# Fitting a helical minibinder to an SRPBCC family protein

This site on an SRPBCC family protein from Microbacteriaceae posed a problem of mixed chemistry. Its strands offered backbone groups and long polar side chains, while a neighbouring helix exposed proline, leucine and tryptophan. A 65-residue minibinder had to combine hydrogen bonding with nonpolar contact to cover both. All structures and binding outcomes here were computed, and none was measured.

Target sequence: MYVQLKFAMDTPADAAWRALRSVAVVRELYSPLVDVRPLGDFVPDGDGTPIELENLEAVRTMWEPGSVECRARLFGIIPLGRQVIRVGFEQAEEGRTNLFVDTGGATAGPLALLSGWRHRMAVAPLPGDPSRTLWRDRVEFHGPMAPLYWPVLWALWQWRGRRIRALAPGWAQRADA

Starting binder: MKKEELAKLMQELKEVFEKIESAQNDNFDSDGVDDDGGVFYVVIKNFKKIMRLERKILIILFFFF

Predicted complex (target, then binder):
């Protein structure tokens, strides 16, 4: 089963894709509802150099294909457990669409009862208005208890959608690198 | 008895989510953004039934503690 969002947002697609590749920005999407912090070094796929925990929290750190364990806290206080974020990048629709794919999942806490966690965030130029972005965001989750989590995850995705739309205009302004 | 009631409630909940998932699949593949409002409406229209089923299931699960 899954929950999803689809909407237009006020930023060019290249700015949205660059923002989505930022470790700091991904944390902002959950804040202040859920505080997500890495617990160790980022382990890249293949022969890449690990990104040390201290550097993962730096403002300019970018995601690479690989994984990191994190902990999550509701309002920064209530422990929700541990999650692995396993990052992959894909392209679709003849290269128009860039996807950030997380195939990790919870390793401890209530969400660890779920399986098959697959979170895809897709960004593309909005058809008919290339100055804006079509945002598509789907999380898949499975297991015997998955239906019980659906309303909570749906609510969290509504929060994320509100955050994404609020933050997106500032992403074009941060395109100074 | 409680196991049978739980299985029935889980099946009812599954059927509601299958309806929502069908609407979500059609919306996700389209290029239009106004279709997302349609999926939200399907969720809201069914929200009372979802919460009723969730409450019943949670009460049964709590009772086994």
């Amino acid at each position: 089963m899954y929950v999803q969002l689809k909407f237009a947002m006020d930023t060019p697609a290249d700015a949205a894709w660059r923002a989505l590749r930022s470790v700091a920005v991904v944390r902002e999407l959950y804040s202040p509802l859920v505080d997500v912090r890495p617990l160790g070094d980022f382990v890249p796929d293949g022969d890449g150099t690990p990104i040390e925990l201290e550097n993962l929290e730096a403002v300019r750190t970018m995601w690479e294909p690989g994984s990191v364990e994190c902990r999550a806290r509701l309002f920064g206080i209530i422990p929700l457990g541990r999650q692995v974020i396993r990052v992959g990048f894909e392209q679709a629709e003849e290269g128009r669409t860039n996807l950030f794919v997380d195939t990790g999942g919870a390793t401890a806490g209530p969400l660890a009862l779920l399986s098959g966690w697959r979170h895809r965030m897709a960004v593309a130029p909005l058809p008919g208005d290339p100055s804006r972005t079509l945002w598509r965001d789907r999380v898949e989750f499975h297991g015997p208890m998955a239906p019980l989590y659906w309303p909570v995850l749906w609510a969290l995705w509504q929060w994320r959608g509100r955050r994404i739309r609020a933050l997106a205009p500032g992403w074009a302004q941060r395109a100074d690198a | 008895m409680k196991k049978e009631e739980l299985a029935k409630l889980m099946q009812e909940l599954k059927e509601v989510f299958e309806k929502i998932e069908s609407a979500q699949n059609d919306n996700f593949d389209s290029d239009g953004v106004d279709d997302d409002g349609g999926v939200f409406y399907v969720v809201i229209k069914n929200f009372k039934k979802i919460m009723r089923l969730e409450r019943k299931i949670l009460i049964i699960l709590f009772f086994f503690f």

The binder had two helices joined by a loop. Each design was made from the best one so far, called the working design. Residues belong to the binder unless marked as the target's.

## The second helix

With I57N, the binder was predicted to underperform the starting design. I57, on the second helix, had rested against target L148. The variant could not be placed reliably, so its contacts were unknown, though a polar amide was plausibly a poor partner for that leucine. I57 stayed.

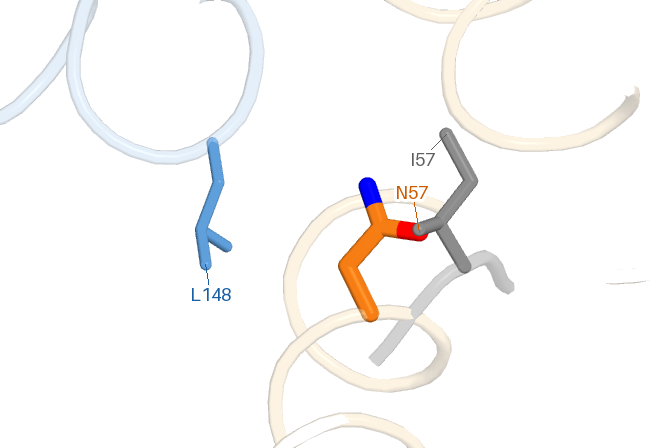
I57N beside target L148, with the old side chain gray, the new one orange and the target blue. Throughout, dashed lines are the polar contacts of just the one model drawn; the discussion ignores those that don't recur across predictions.

With D36N, predicted affinity stayed about where it was. D36 had touched target K6 and hydrogen-bonded to its backbone, whereas asparagine found no lasting partner. Elsewhere, Q24 and N25 lost bonds to target Y2, while F28 reached target R120, A122 and D137, perhaps in compensation. The change was not kept.

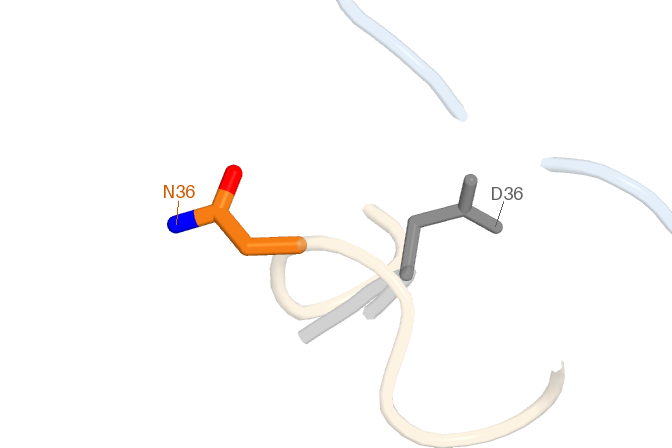
D36N, with the old binder laid onto the new pose.

## The first helix and loop against the strands

Introducing F28W gave tighter predicted binding. Near the end of the first helix, phenylalanine had lain against target Q4, R136 and R138. Tryptophan kept those partners and added target A122 and D137, so its larger ring probably covered the strand surface better. Farther away, F47 and M51 gained contact with the target's helix, although N25 lost its side-chain hydrogen bonds. This became the working design.

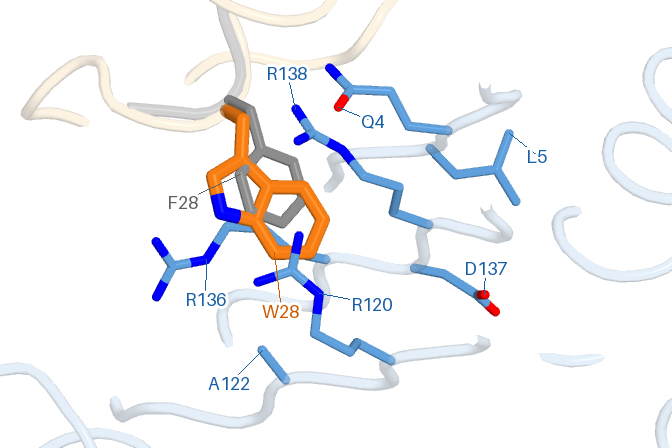
F28W among target Q4, R120, A122, R136, D137 and R138.

Carrying N27G and I50V, the binder was predicted to fall far short of the working design. Glycine kept the backbone bond to target K6 but gave up asparagine's other contact with it and a hydrogen bond to target Q4. Position 50 only grazed target P151 before and after. Glycine may have loosened the helix next to W28, but the two effects could not be separated. Both changes were dropped.

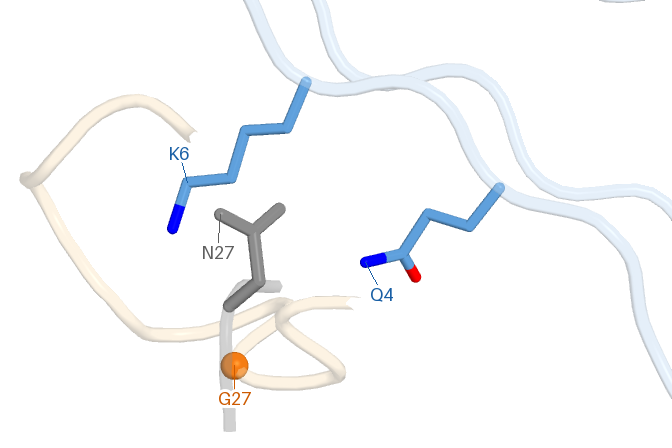
N27G beside target Q4 and K6.

With E21D and S30D, computed affinity was essentially unchanged. The shorter D21 still touched target Y2 but no longer reached its backbone with a side-chain bond, and lost contact with target M1. In the loop, D30 held target K6 through its backbone alone, without serine's additional bond. Those lost interactions seemed dispensable in this combination, and neither change was kept.

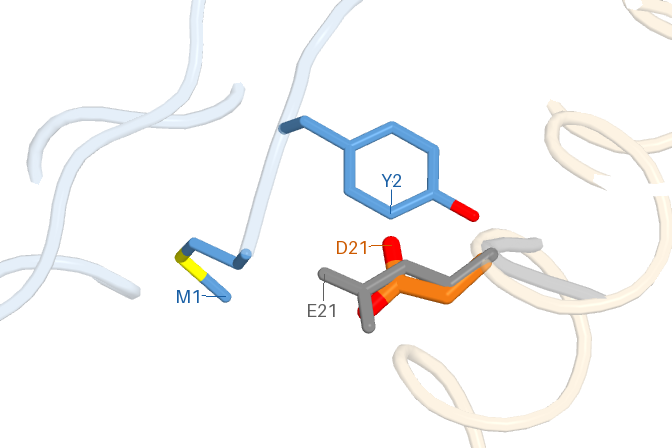
E21D beside target M1 and Y2.

## Around target P147

Introducing N27S and E54N tightened the modelled binding. S27 retained only the backbone bond to target K6, just as glycine had, so the loss of asparagine's contacts was unlikely to explain that earlier collapse alone. E54 had leaned on target L148 and P151; N54 stayed against the leucine and hydrogen-bonded to the backbone of target P147. A neutral amide may have suited this nonpolar patch better than a carboxylate, although neither change was tested alone. Both entered the working design.

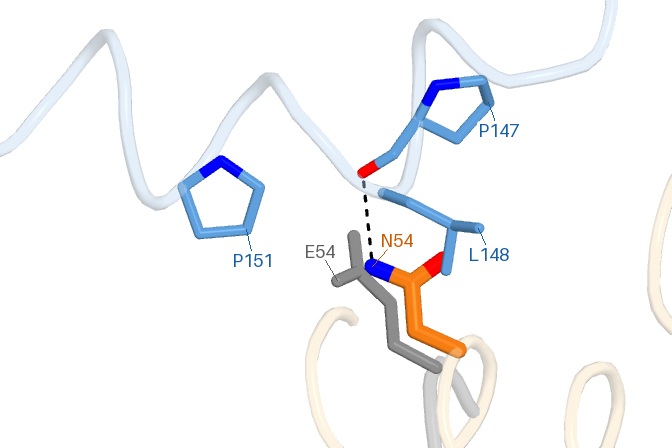
E54N beside target P147, L148 and P151.

The F17Y binder was predicted to underperform the working design. Tyrosine preserved this first-helix ring's contacts with target M1, P147 and W150 and added a bond to the backbone of target P147. However, N54 lost its own bond to that backbone, and E21 lost one to target M1. The hydroxyl may have competed with N54 for the same carbonyl. F17 stayed.

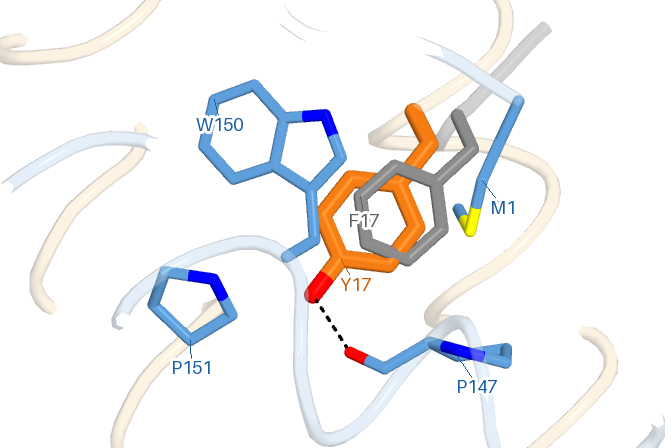
F17Y among target M1, P147, W150 and P151.

## Either side of the binder's loop

With W28T, predicted affinity fell sharply. Tryptophan had spanned target Q4, A122 and R136 through R138, with a backbone bond to target R136. Threonine offered only a hydrogen bond to target Q4, and E21 and Q24 lost contacts too. A small polar group apparently could not replace the broad ring, so W28 stayed.

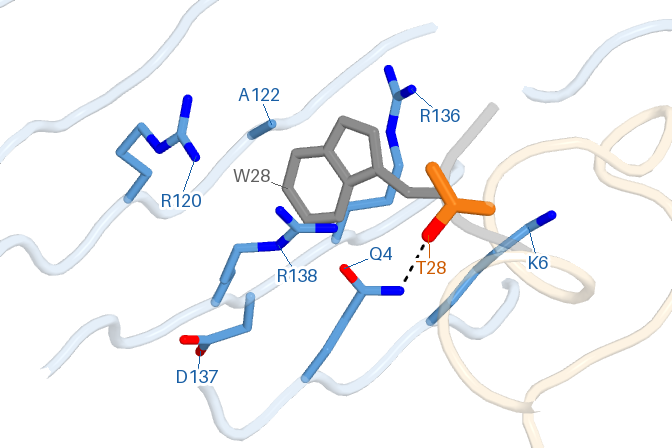
W28T among target Q4, K6, R120, A122, R136, D137 and R138.

Introducing D36E and F40Q led to tighter computed binding. E36 remained against target K6 and exchanged a backbone bond there for a side-chain bond to target Q4, plausibly through its longer reach. F40 had contacted target W154, whereas Q40 merely brushed target Q158. Meanwhile, F47 and I50 settled against target W150. The gain could have come from either change or from this repacking, and both were carried forward.

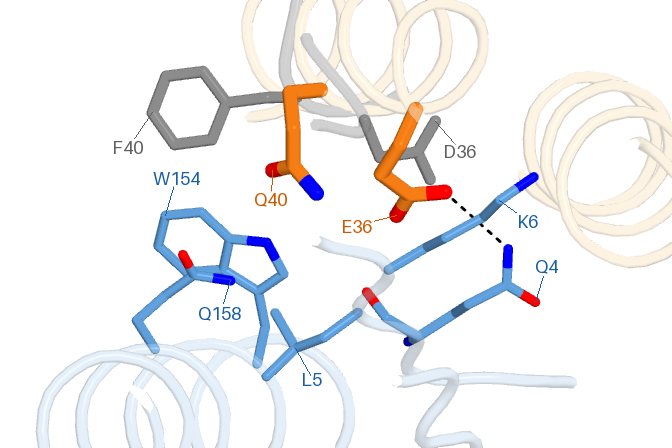
D36E and F40Q with target Q4, L5, K6, W154 and Q158.

With W28Y and V33R, the binder was predicted to do far worse than the working design. Tyrosine left most of tryptophan's partners and lay against target E93 and R136. V33 had touched target F7 and A8, but arginine met target K6 and L134, close to the like charge of target R132. The loop also lost backbone bonds to target K6. A smaller ring and charge repulsion could each have contributed to the shifted pose. Neither change survived.

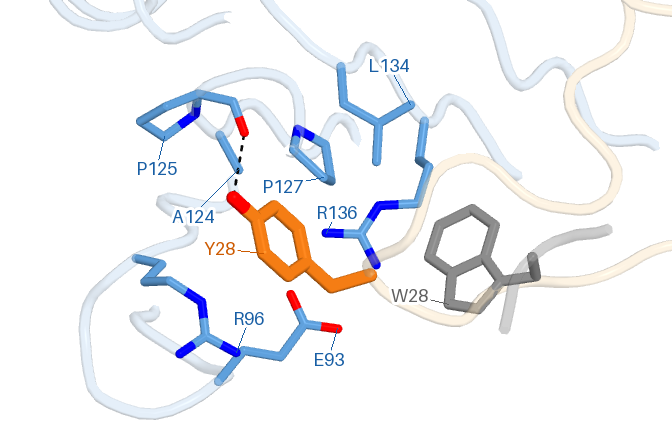
W28Y near target E93, L134 and R136, with the old binder laid onto the new pose.

## Along both helices

With V43I, predicted affinity held about steady. Both side chains lay against target W150 and W154, suggesting that these rings had room for an extra carbon but gained little from it. Elsewhere, L61 reached target M145, while D31 approached the like charge of target E93. V43 remained.

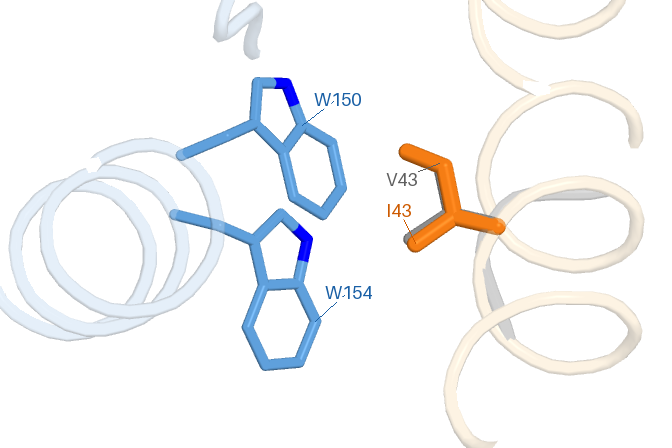
V43I against target W150 and W154.

Introducing Q24L and S30Q gave much looser predicted binding. Q24 had bonded through its side chain to the backbone of target Y2, and through its own backbone to target Q4 and R138. Leucine kept only nonpolar contact with target Y2. Q30 lost serine's side-chain bond to target K6, but D30 had done so without evident cost. That cast suspicion on L24 without isolating it, and both changes were discarded.

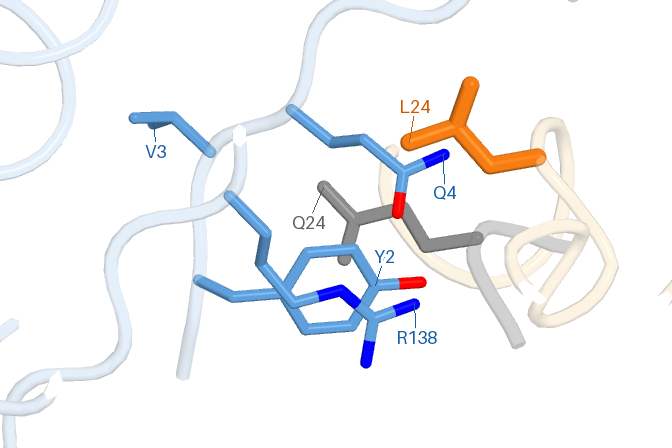
Q24L beside target Y2, V3, Q4 and R138.

Carrying I20V and L58Q, the binder was predicted to trail the working design. Position 20 only skimmed target W150 in either form, and position 58 stayed against target L148. Glutamine may have matched that leucine poorly, or the smaller valine may have altered the binder's internal packing; V43 also lost contact with target W154. The contacts did not settle the cause, and neither change was kept.

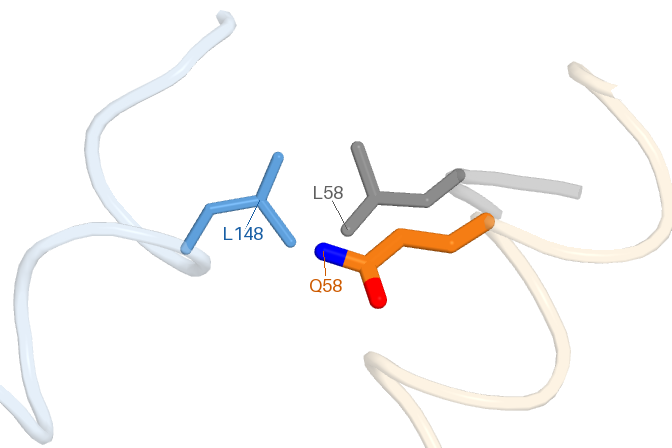
L58Q beside target L148.

With F17Y and Q24M, modelled affinity stayed about level. Y17 again bonded to the backbone of target P147 as N54 let go. Methionine lost glutamine's bonds to target Y2 and R138 but, unlike leucine, kept both the contact and the backbone bond with target Q4. Its flexible chain, or new contacts from M10, K14 and I20 to the target's helix, may have offset the cost of F17Y alone. The working design was unchanged.

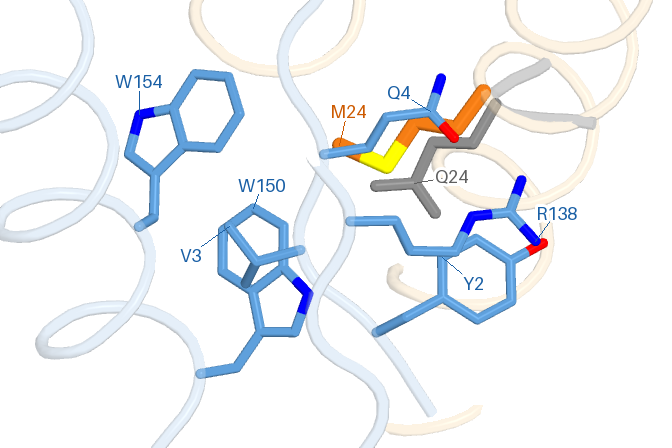
Q24M with target Y2, V3, Q4, R138, W150 and W154.

Introducing L13Y and N54M loosened predicted binding greatly. L13 had rested on target P147; tyrosine added a bond to that backbone and reached target L148. Methionine gave up asparagine's bond to the same backbone and lay against target L148 and P151. Along the first helix, E21 and Q24 lost strand contacts, so the added bulk may have displaced the binder. Both changes were dropped.

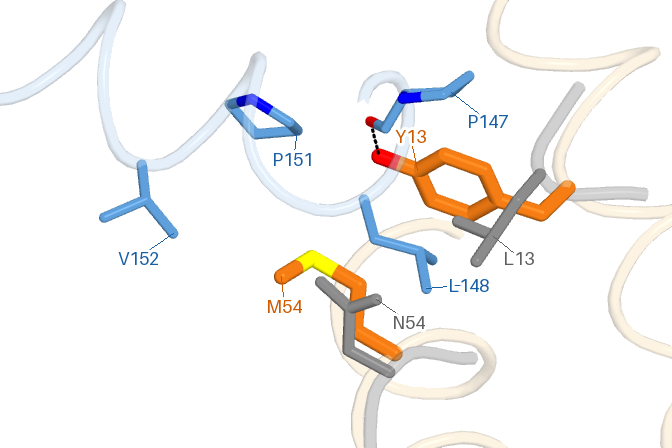
N54M and L13Y near target P147, L148, P151 and V152, with the old binder laid onto the new pose.

The N25S binder was predicted to underperform the working design. N25 had hydrogen-bonded to target R138, whereas serine scarcely reached that residue or target Y2. It was probably too short, and new bonds from E21 and Q24 did not make up the difference. N25 stayed.

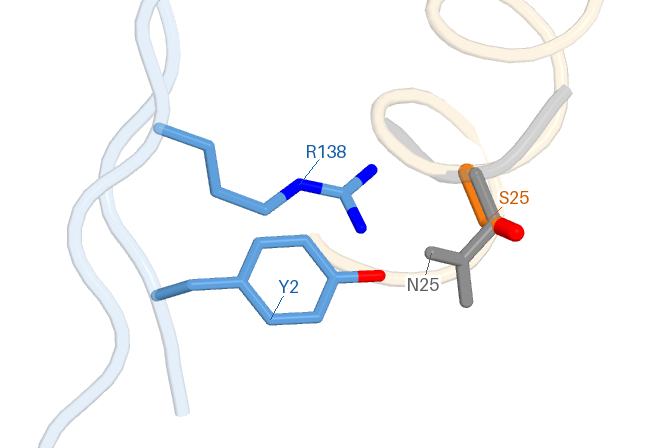
N25S beside target Y2 and R138.

## The whole interface

The best design combined N27S, F28W, D36E, F40Q and E54N. It was predicted to bind far better than the start, with a confidently modelled interface.

Final binder: MKKEELAKLMQELKEVFEKIESAQNDSWDSDGVDDEGGVQYVVIKNFKKIMRLNRKILIILFFFF

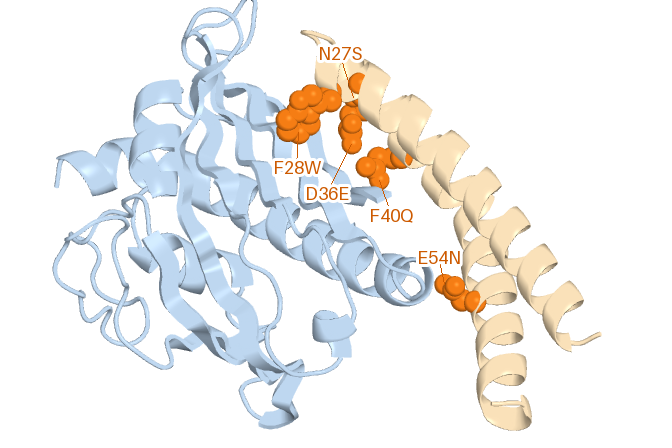
The final complex, with the target pale blue, the binder pale orange and side chains that differ from the start as orange spheres.

Against the target's strands, the predictions most clearly favored tryptophan at binder position 28. Around it, they favored polar side chains long enough to hydrogen-bond, as in Q24, N25 and E36, with compact, nonpolar V33 beyond the loop. Methionine was tolerated at 24 alongside F17Y.

Against the target's helix, they favored a largely nonpolar face, including L13, F17, valine or isoleucine at 43, I57 and L58, with neutral N54 bonding to exposed backbone. The evidence for N54 came paired with S27, and that for E36 with Q40.

The predictions argued against shrinking positions 28 or 25, putting asparagine at 57, or adding a hydroxyl at 17 alone. Paired changes also cautioned against glycine at 27, leucine at 24, arginine at 33, glutamine at 58 and extra bulk at 13 and 54. A new hydrogen bond was no guarantee of better predicted binding when existing contacts were lost along with it.